Recognition of a Pentapeptide Repeat Protein by a Nanobody

A phenylalanine near the amino terminus of the target lay within reach of both the framework and the third complementarity-determining region (CDR3) of a designed nanobody. The target was a pentapeptide repeat-containing protein from Bacteroidota, possibly one domain of a longer chain. All structures and binding effects described here were computed, and only experiment could confirm them.

Target sequence: MFSFKFDNCIMDYCTFYGTKLDKTHFIKCSLKEVDFSEANLSSSFFTESDLTGALFSNTNLQKTNFRTATNFAIDPEFNKMKEAKFNSFQLEGLLYKYGLDVE

Starting nanobody: QVQLVETGGGLVQAGGSLRLSCAASGRTISNYAMAWFRQAPGTEREFVALIFWNGGTGYADSVKGRFVISRDNDKNMAYLQMNSLKSEDTAIYYCGALPLDRRHIIISAKNYDYWGQGTQVTVSS

Modelled complex:
Amino acid sequence: MFSFKFDNCIMDYCTFYGTKLDKTHFIKCSLKEVDFSEANLSSSFFTESDLTGALFSNTNLQKTNFRTATNFAIDPEFNKMKEAKFNSFQLEGLLYKYGLDVE
Amino acid sequence: QVQLVETGGGLVQAGGSLRLSCAASGRTISNYAMAWFRQAPGTEREFVALIFWNGGTGYADSVKGRFVISRDNDKNMAYLQMNSLKSEDTAIYYCGALPLDRRHIIISAKNYDYWGQGTQVTVSS
Repeated sequence: MFSFKFDNCIMDYCTFYGTKLDKTHFIKCSLKEVDFSEANLSSSFFTESDLTGALFSNTNLQKTNFRTATNFAIDPEFNKMKEAKFNSFQLEGLLYKYGLDVE
Repeated sequence: QVQLVETGGGLVQAGGSLRLSCAASGRTISNYAMAWFRQAPGTEREFVALIFWNGGTGYADSVKGRFVISRDNDKNMAYLQMNSLKSEDTAIYYCGALPLDRRHIIISAKNYDYWGQGTQVTVSS
């Protein structure tokens, strides 16, 4: 069971822990605090979706499209991220683990 | 407690259409995500579609573009319009209700608290 399309869904605090979500589209979804740990999200899309507090740990994010996603925080060292797609202005979401003190 | 009753199943030729209905009682469904799952012989109950109280929808890839889920909160009803039916759609269809006030895997049948008895859909070639 994999590949879904979710449009305009409010899924805050749900979990997709350990699920097969290859080629899944999240369109205009609220995904706050969703647990995607251990999930396969390869080639998936987070189109115009809010990922505030969403958890990605040991998640397959190969080719996953984040270009229009917002508020994500993803540690590249704990996730498979080869060819994952980002907007160049939102890459700060990959740096939060370092606790940078910016003045 | 929410009680759910599915209706509208039957025998239909491939390419045909059916509309399933899910009547809820005991509580209003206005605060629930309503979902359809199906089970063919020898398989686990699989996710088909869901609809949120705000009208947002989710579909399994195998049915998107062919099935349309809807709800009527005033009548306490959820519906599944099934078009372009295929033999692989043959299954018992179950309506489920899920309060999204806690952490759930919304595509897993094990996370749904309330189910109907199911309605059989048989698609002949």

Residues were numbered sequentially along each chain, without an antibody numbering scheme. The phenylalanine was target Phe4, on a strand running to Asp7 and followed by loop residues. Binder Thr57, Tyr59 and Asp61 paired their backbones with target Asp7, Lys5 and Ser3, while CDR3 lay against the loop around target Thr15 and Phe16. Each variant was compared with the parent sequence, the best design up to that point.

The CDR3 substitutions Ile105Asn and Ile106Val together came out far ahead in the prediction. Asn105 rested against target Thr15 as the isoleucine had, and added a hydrogen bond to target Thr19. The smaller Val106 stayed on target Phe16 but gave up Met11. An amide plausibly suited the threonine surface, although neither substitution was tested alone. This variant became the parent sequence.

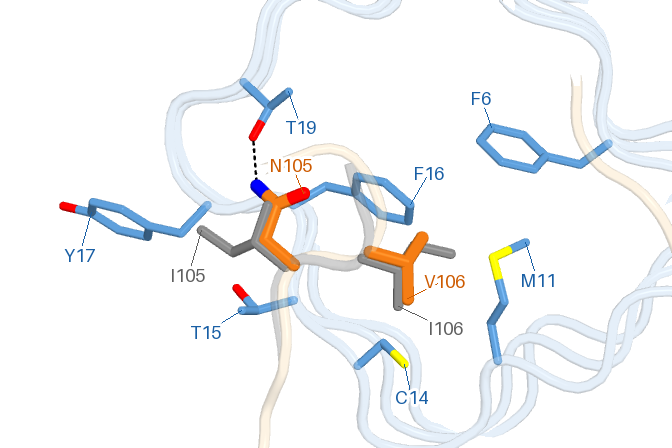
Ile105Asn and Ile106Val near target Thr15, Phe16 and Thr19, with old side chains gray, new ones orange and target residues blue. The close-ups each come from a single predicted structure, whose polar contacts are dashed; the text follows the consensus of the predictions, so the two can differ.

Asn105Met with Ile107Tyr fell far behind in the prediction, and the binder shifted on the target. Ile107 had nestled among target Phe4, Phe6, Phe16 and Thr19, whereas Tyr107 lay on Cys14 and hydrogen-bonded to the Asp12 backbone. Met105 left target Thr15 and Thr19 for Ile10, and binder Val106 lost target Phe16. The tyrosine may have been too large for the aromatic cluster, but the lost hydrogen bond at 105 could also have mattered.

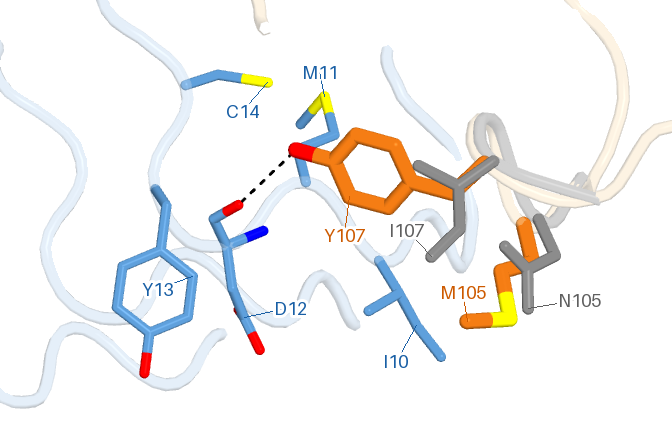
Ile107Tyr and Asn105Met by target Ile10, Asp12 and Cys14, with the old binder laid onto the new pose.

Leu50Phe, in CDR2, also finished far behind. The leucine had only grazed target Phe6. The new ring reached target Cys9, while binder Phe52 lost its own contact with that cysteine, suggesting that the two rings competed for space.

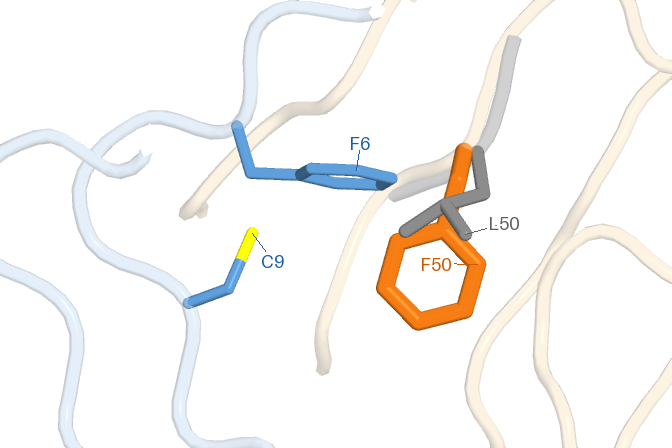
Leu50Phe beside target Phe6 and Cys9.

With Leu50Pro, the predicted result was behind the parent sequence. Both Pro50 and binder Phe47 now packed against target Phe6, so the contacts did not explain the setback. Proline's restricted backbone may have carried a cost.

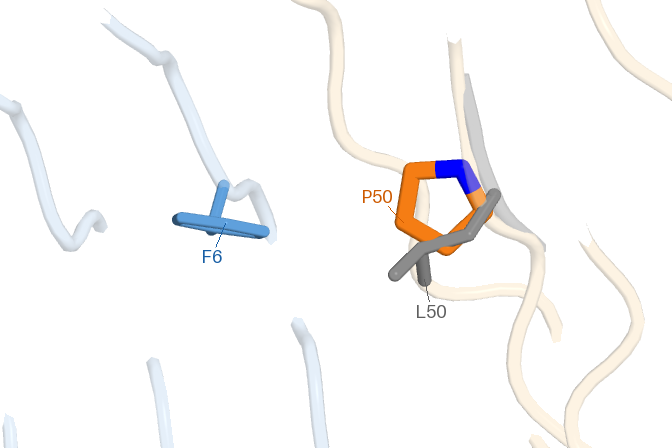
Leu50Pro next to target Phe6.

The CDR2 pair Gly56Thr and Gly58Asp came out far behind, and the binder could not be placed reliably. Gly56 had skimmed target Asp7, Asn8 and Cys9, and Gly58 had skimmed Lys5, Phe6 and Cys9. Flanking the backbone pairing at binder Thr57, these positions probably had little room for side chains.

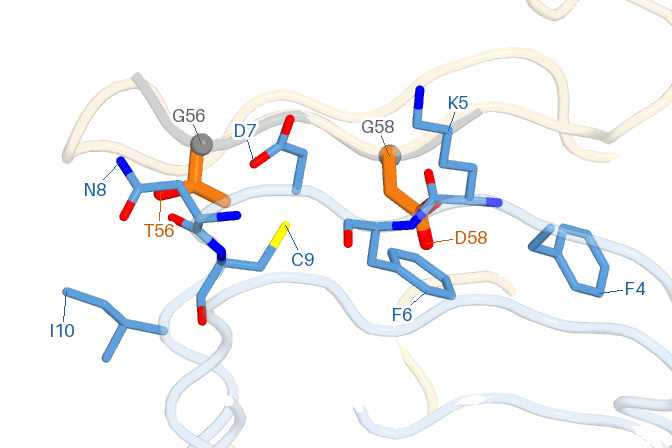
Gly56Thr and Gly58Asp along target Phe4 to Ile10, with the variant laid onto the earlier pose.

Gly58Arg left the design far behind in the prediction. The binder adopted a different pose, in which the arginine lay on target Tyr13 and Cys14 and hydrogen-bonded to the Asp12 backbone. These contacts were well away from the strand the glycine had faced, as expected if a long side chain could not fit there.

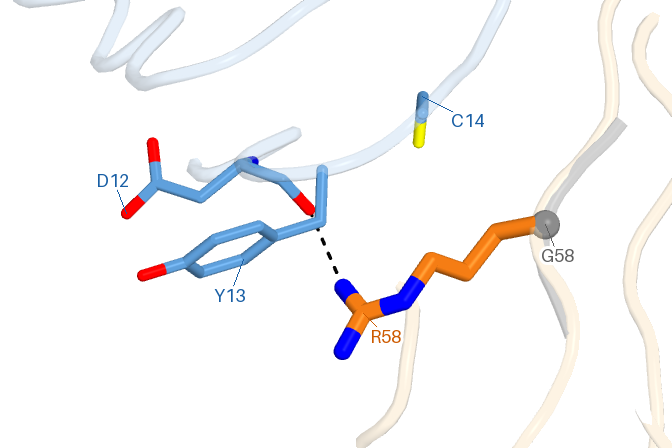
Gly58Arg with target Asp12, Tyr13 and Cys14, the old binder laid onto the new pose.

Combining Thr57Arg in CDR2 with Val106Tyr in CDR3 put the variant far behind. Arg57 preserved the backbone bond to target Asp7, but Tyr106 traded target Phe16 for Met11 and Cys14. Binder Trp53 gained target Ile10 and binder Asn105 bonded to the target Thr15 backbone, while binder Arg103 lost its bond to target Cys14. The bulky ring may have disturbed CDR3, though a cost from Arg57 could not be excluded.

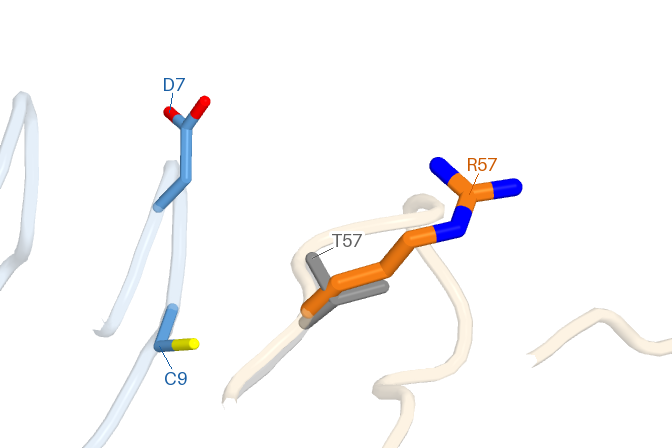
Thr57Arg near target Asp7 and Cys9.

A variant carrying Phe52Leu and Gly56Phe trailed far behind and yielded no dependable model of the complex. Binder Phe52 had covered target Cys9, Ile10 and Met11, a nonpolar stretch well suited to a broad ring. Shrinking that ring, crowding the glycine position, or both could have been responsible.

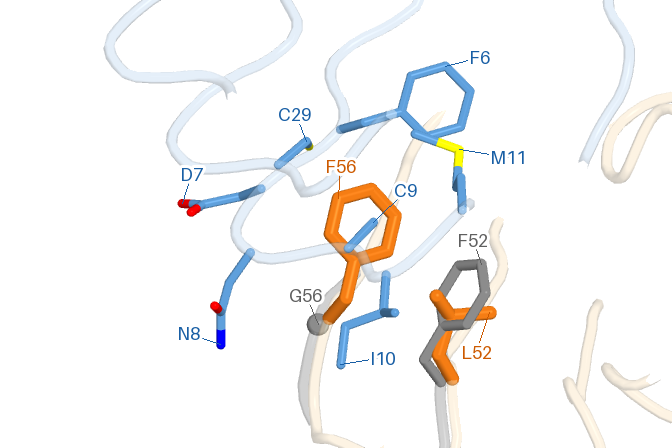
Gly56Phe and Phe52Leu along target Asp7 to Met11, with the variant laid onto the earlier pose.

Thr57Gly with Arg103Lys came out behind. Gly57 still paired with target Asp7. In CDR3, Arg103 had rested on target Tyr13 and hydrogen-bonded to the backbones of Tyr13, Cys14 and Glu33, whereas Lys103 merely packed on Thr15. Lysine kept the charge but lacked the flat guanidinium group that can bridge several carbonyls. That was a likely cause, although glycine may also have loosened CDR2.

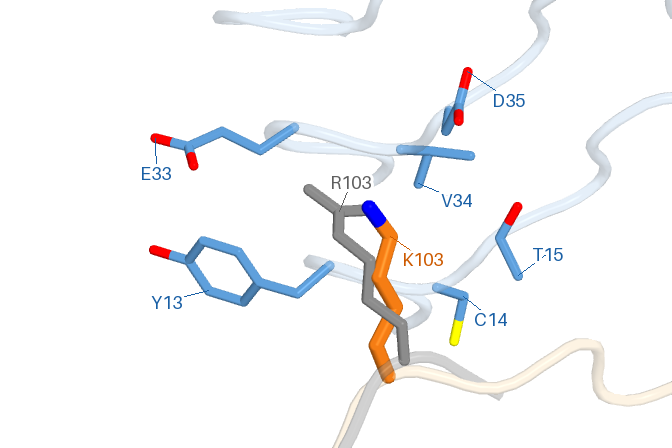
Arg103Lys among target Tyr13, Cys14, Thr15 and Glu33.

Thr57Val together with Gly58Asp ended far behind, with the binder's position left uncertain. Valine resembles threonine in shape, and the bond from position 57 to target Asp7 had needed only backbone atoms. Suspicion therefore fell mainly on the aspartate, which put bulk and charge close to the target strand.

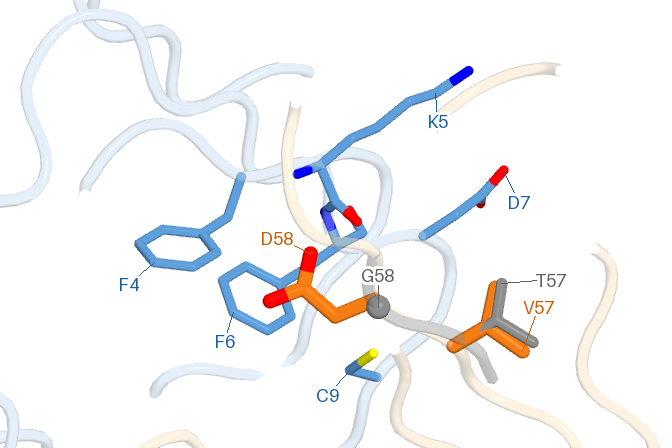
Thr57Val and Gly58Asp along target Phe4 to Asp7, with the variant laid onto the earlier pose.

The single substitution Gly58Pro came out far behind in the prediction, and no trustworthy pose emerged. Where glycine had lightly met target Lys5, Phe6 and Cys9, proline would add a ring and constrain the backbone. The result supported a need for glycine between the paired binder residues 57 and 59.

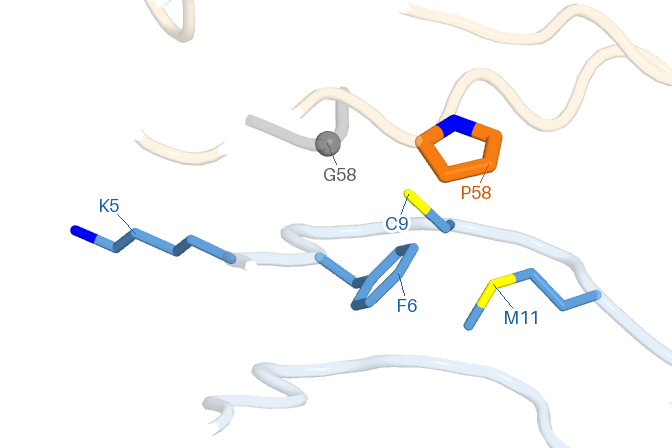
Gly58Pro near target Lys5, Phe6 and Cys9.

Ile107Asn placed the design far behind, without a convincing bound arrangement. The isoleucine had supplied a hydrocarbon surface to target Phe4, Phe6 and Phe16. An amide among those rings would probably shed water without finding good hydrogen-bond partners, unlike the asparagine beside the target threonines at binder position 105.

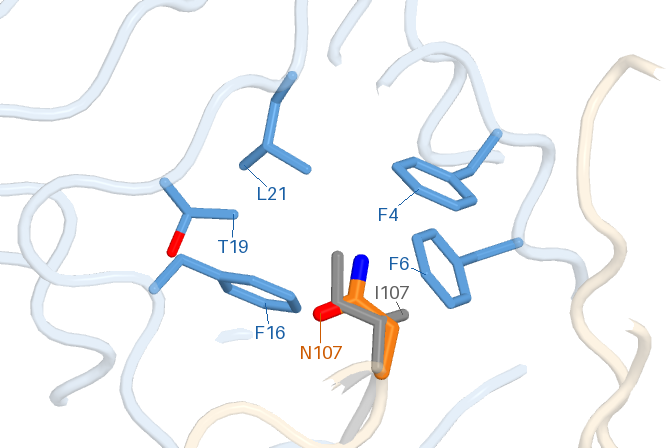
Ile107Asn among target Phe4, Phe6 and Phe16, with the variant laid onto the earlier pose.

His104Val, in CDR3, came out ahead in the prediction. Valine retained the histidine's backbone hydrogen bond to target Thr15, and neighbouring binder Arg103 gained packing against that threonine. The benefit may have been indirect, with a compact nonpolar side chain helping the loop settle. This variant became the parent sequence.

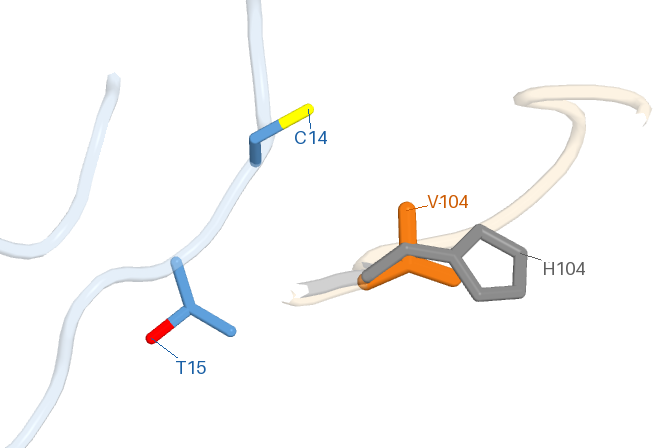
His104Val beside target Cys14 and Thr15.

Tyr59Leu, in CDR2, drew about level with the parent sequence and was not retained. Leucine made the same backbone bond to target Lys5, so the aromatic ring appeared to contribute little.

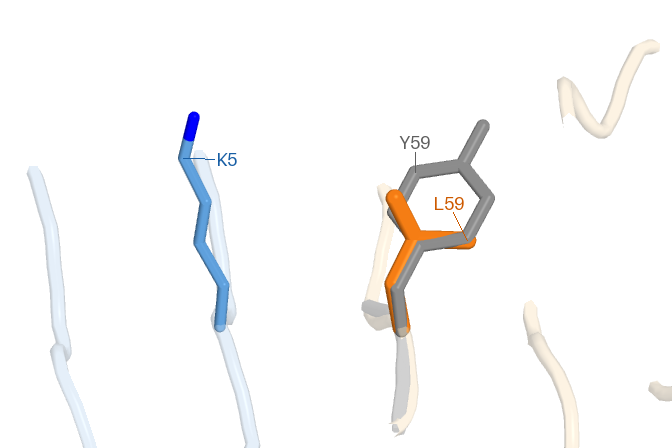
Tyr59Leu opposite target Lys5.

Asn54Thr and Val104Thr jointly slipped behind in the prediction. In CDR2, Asn54 had hydrogen-bonded to the target Asn8 backbone and packed on Ile10, but the shorter threonine scarcely reached either. Thr104 kept its backbone bond to target Thr15, while binder Arg103 lost its packing there and its bond to target Cys14. Both loops gave up contacts, so the cost could not be assigned to either substitution.

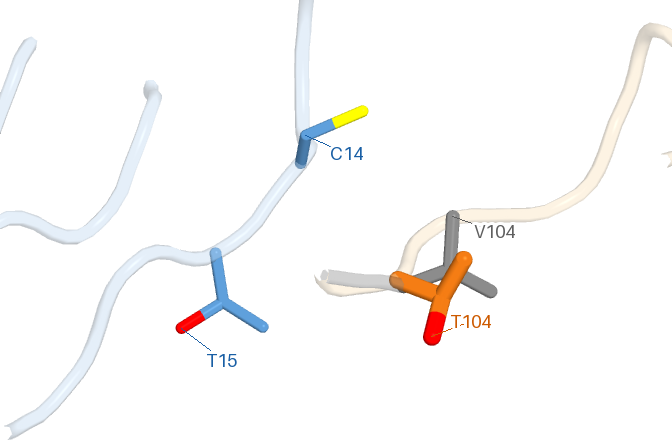
Val104Thr beside target Cys14 and Thr15.

For Tyr59Gln, the prediction was essentially a tie, and the parent sequence stood. The backbone bond to target Lys5 persisted with a polar side chain, as it had with aromatic and aliphatic ones.

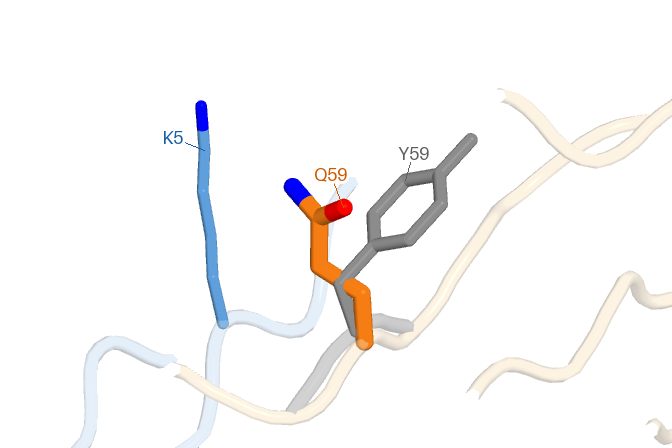
Tyr59Gln opposite target Lys5.

Gly56Lys came out far behind, leaving no credible placement for the binder. Although the glycine had brushed target Asp7, adding a positive charge near that acid brought no predicted benefit. As with threonine and phenylalanine here, lack of room or a need for glycine's backbone flexibility offered a plausible explanation.

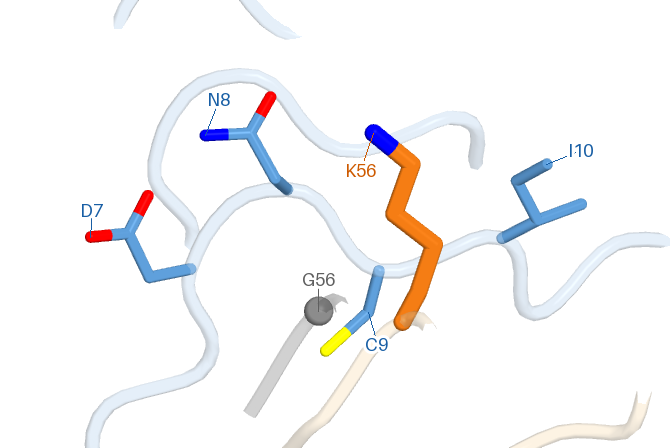
Gly56Lys near target Asp7, Asn8, Cys9 and Ile10.

The best design carried His104Val, Ile105Asn and Ile106Val. It stood far ahead of the starting nanobody in the prediction, with a confidently modelled interface.

Final nanobody: QVQLVETGGGLVQAGGSLRLSCAASGRTISNYAMAWFRQAPGTEREFVALIFWNGGTGYADSVKGRFVISRDNDKNMAYLQMNSLKSEDTAIYYCGALPLDRRVNVISAKNYDYWGQGTQVTVSS

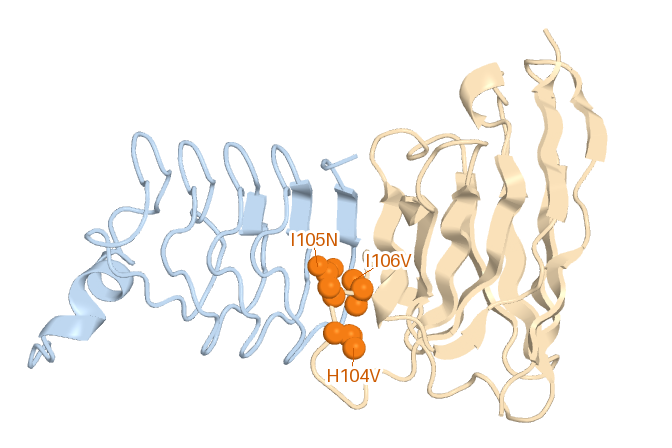
The final complex, with the target pale blue, the binder pale orange and the side chains that differ from the start as orange spheres.

Against this target, the predictions favored backbone pairing from binder positions 57, 59 and 61 to target Asp7, Lys5 and Ser3, with latitude in the side chain at 59. Glycines at 56 and 58 and leucine at 50 fared better than every replacement tried. The preferred design also kept binder Phe47 on target Phe4, Phe52 across target Cys9 to Met11, and Asn54 at the target Asn8 backbone.

In CDR3, the predictions favored arginine at 103 for the target's backbone carbonyls, valine at 104, an amide at 105 beside target Thr15 and Thr19, and compact aliphatic residues at 106 and 107 against the target phenylalanines. They argued against adding side chains at the CDR2 glycines, placing a polar residue at 107 and, less certainly, introducing large rings at 106 or 107.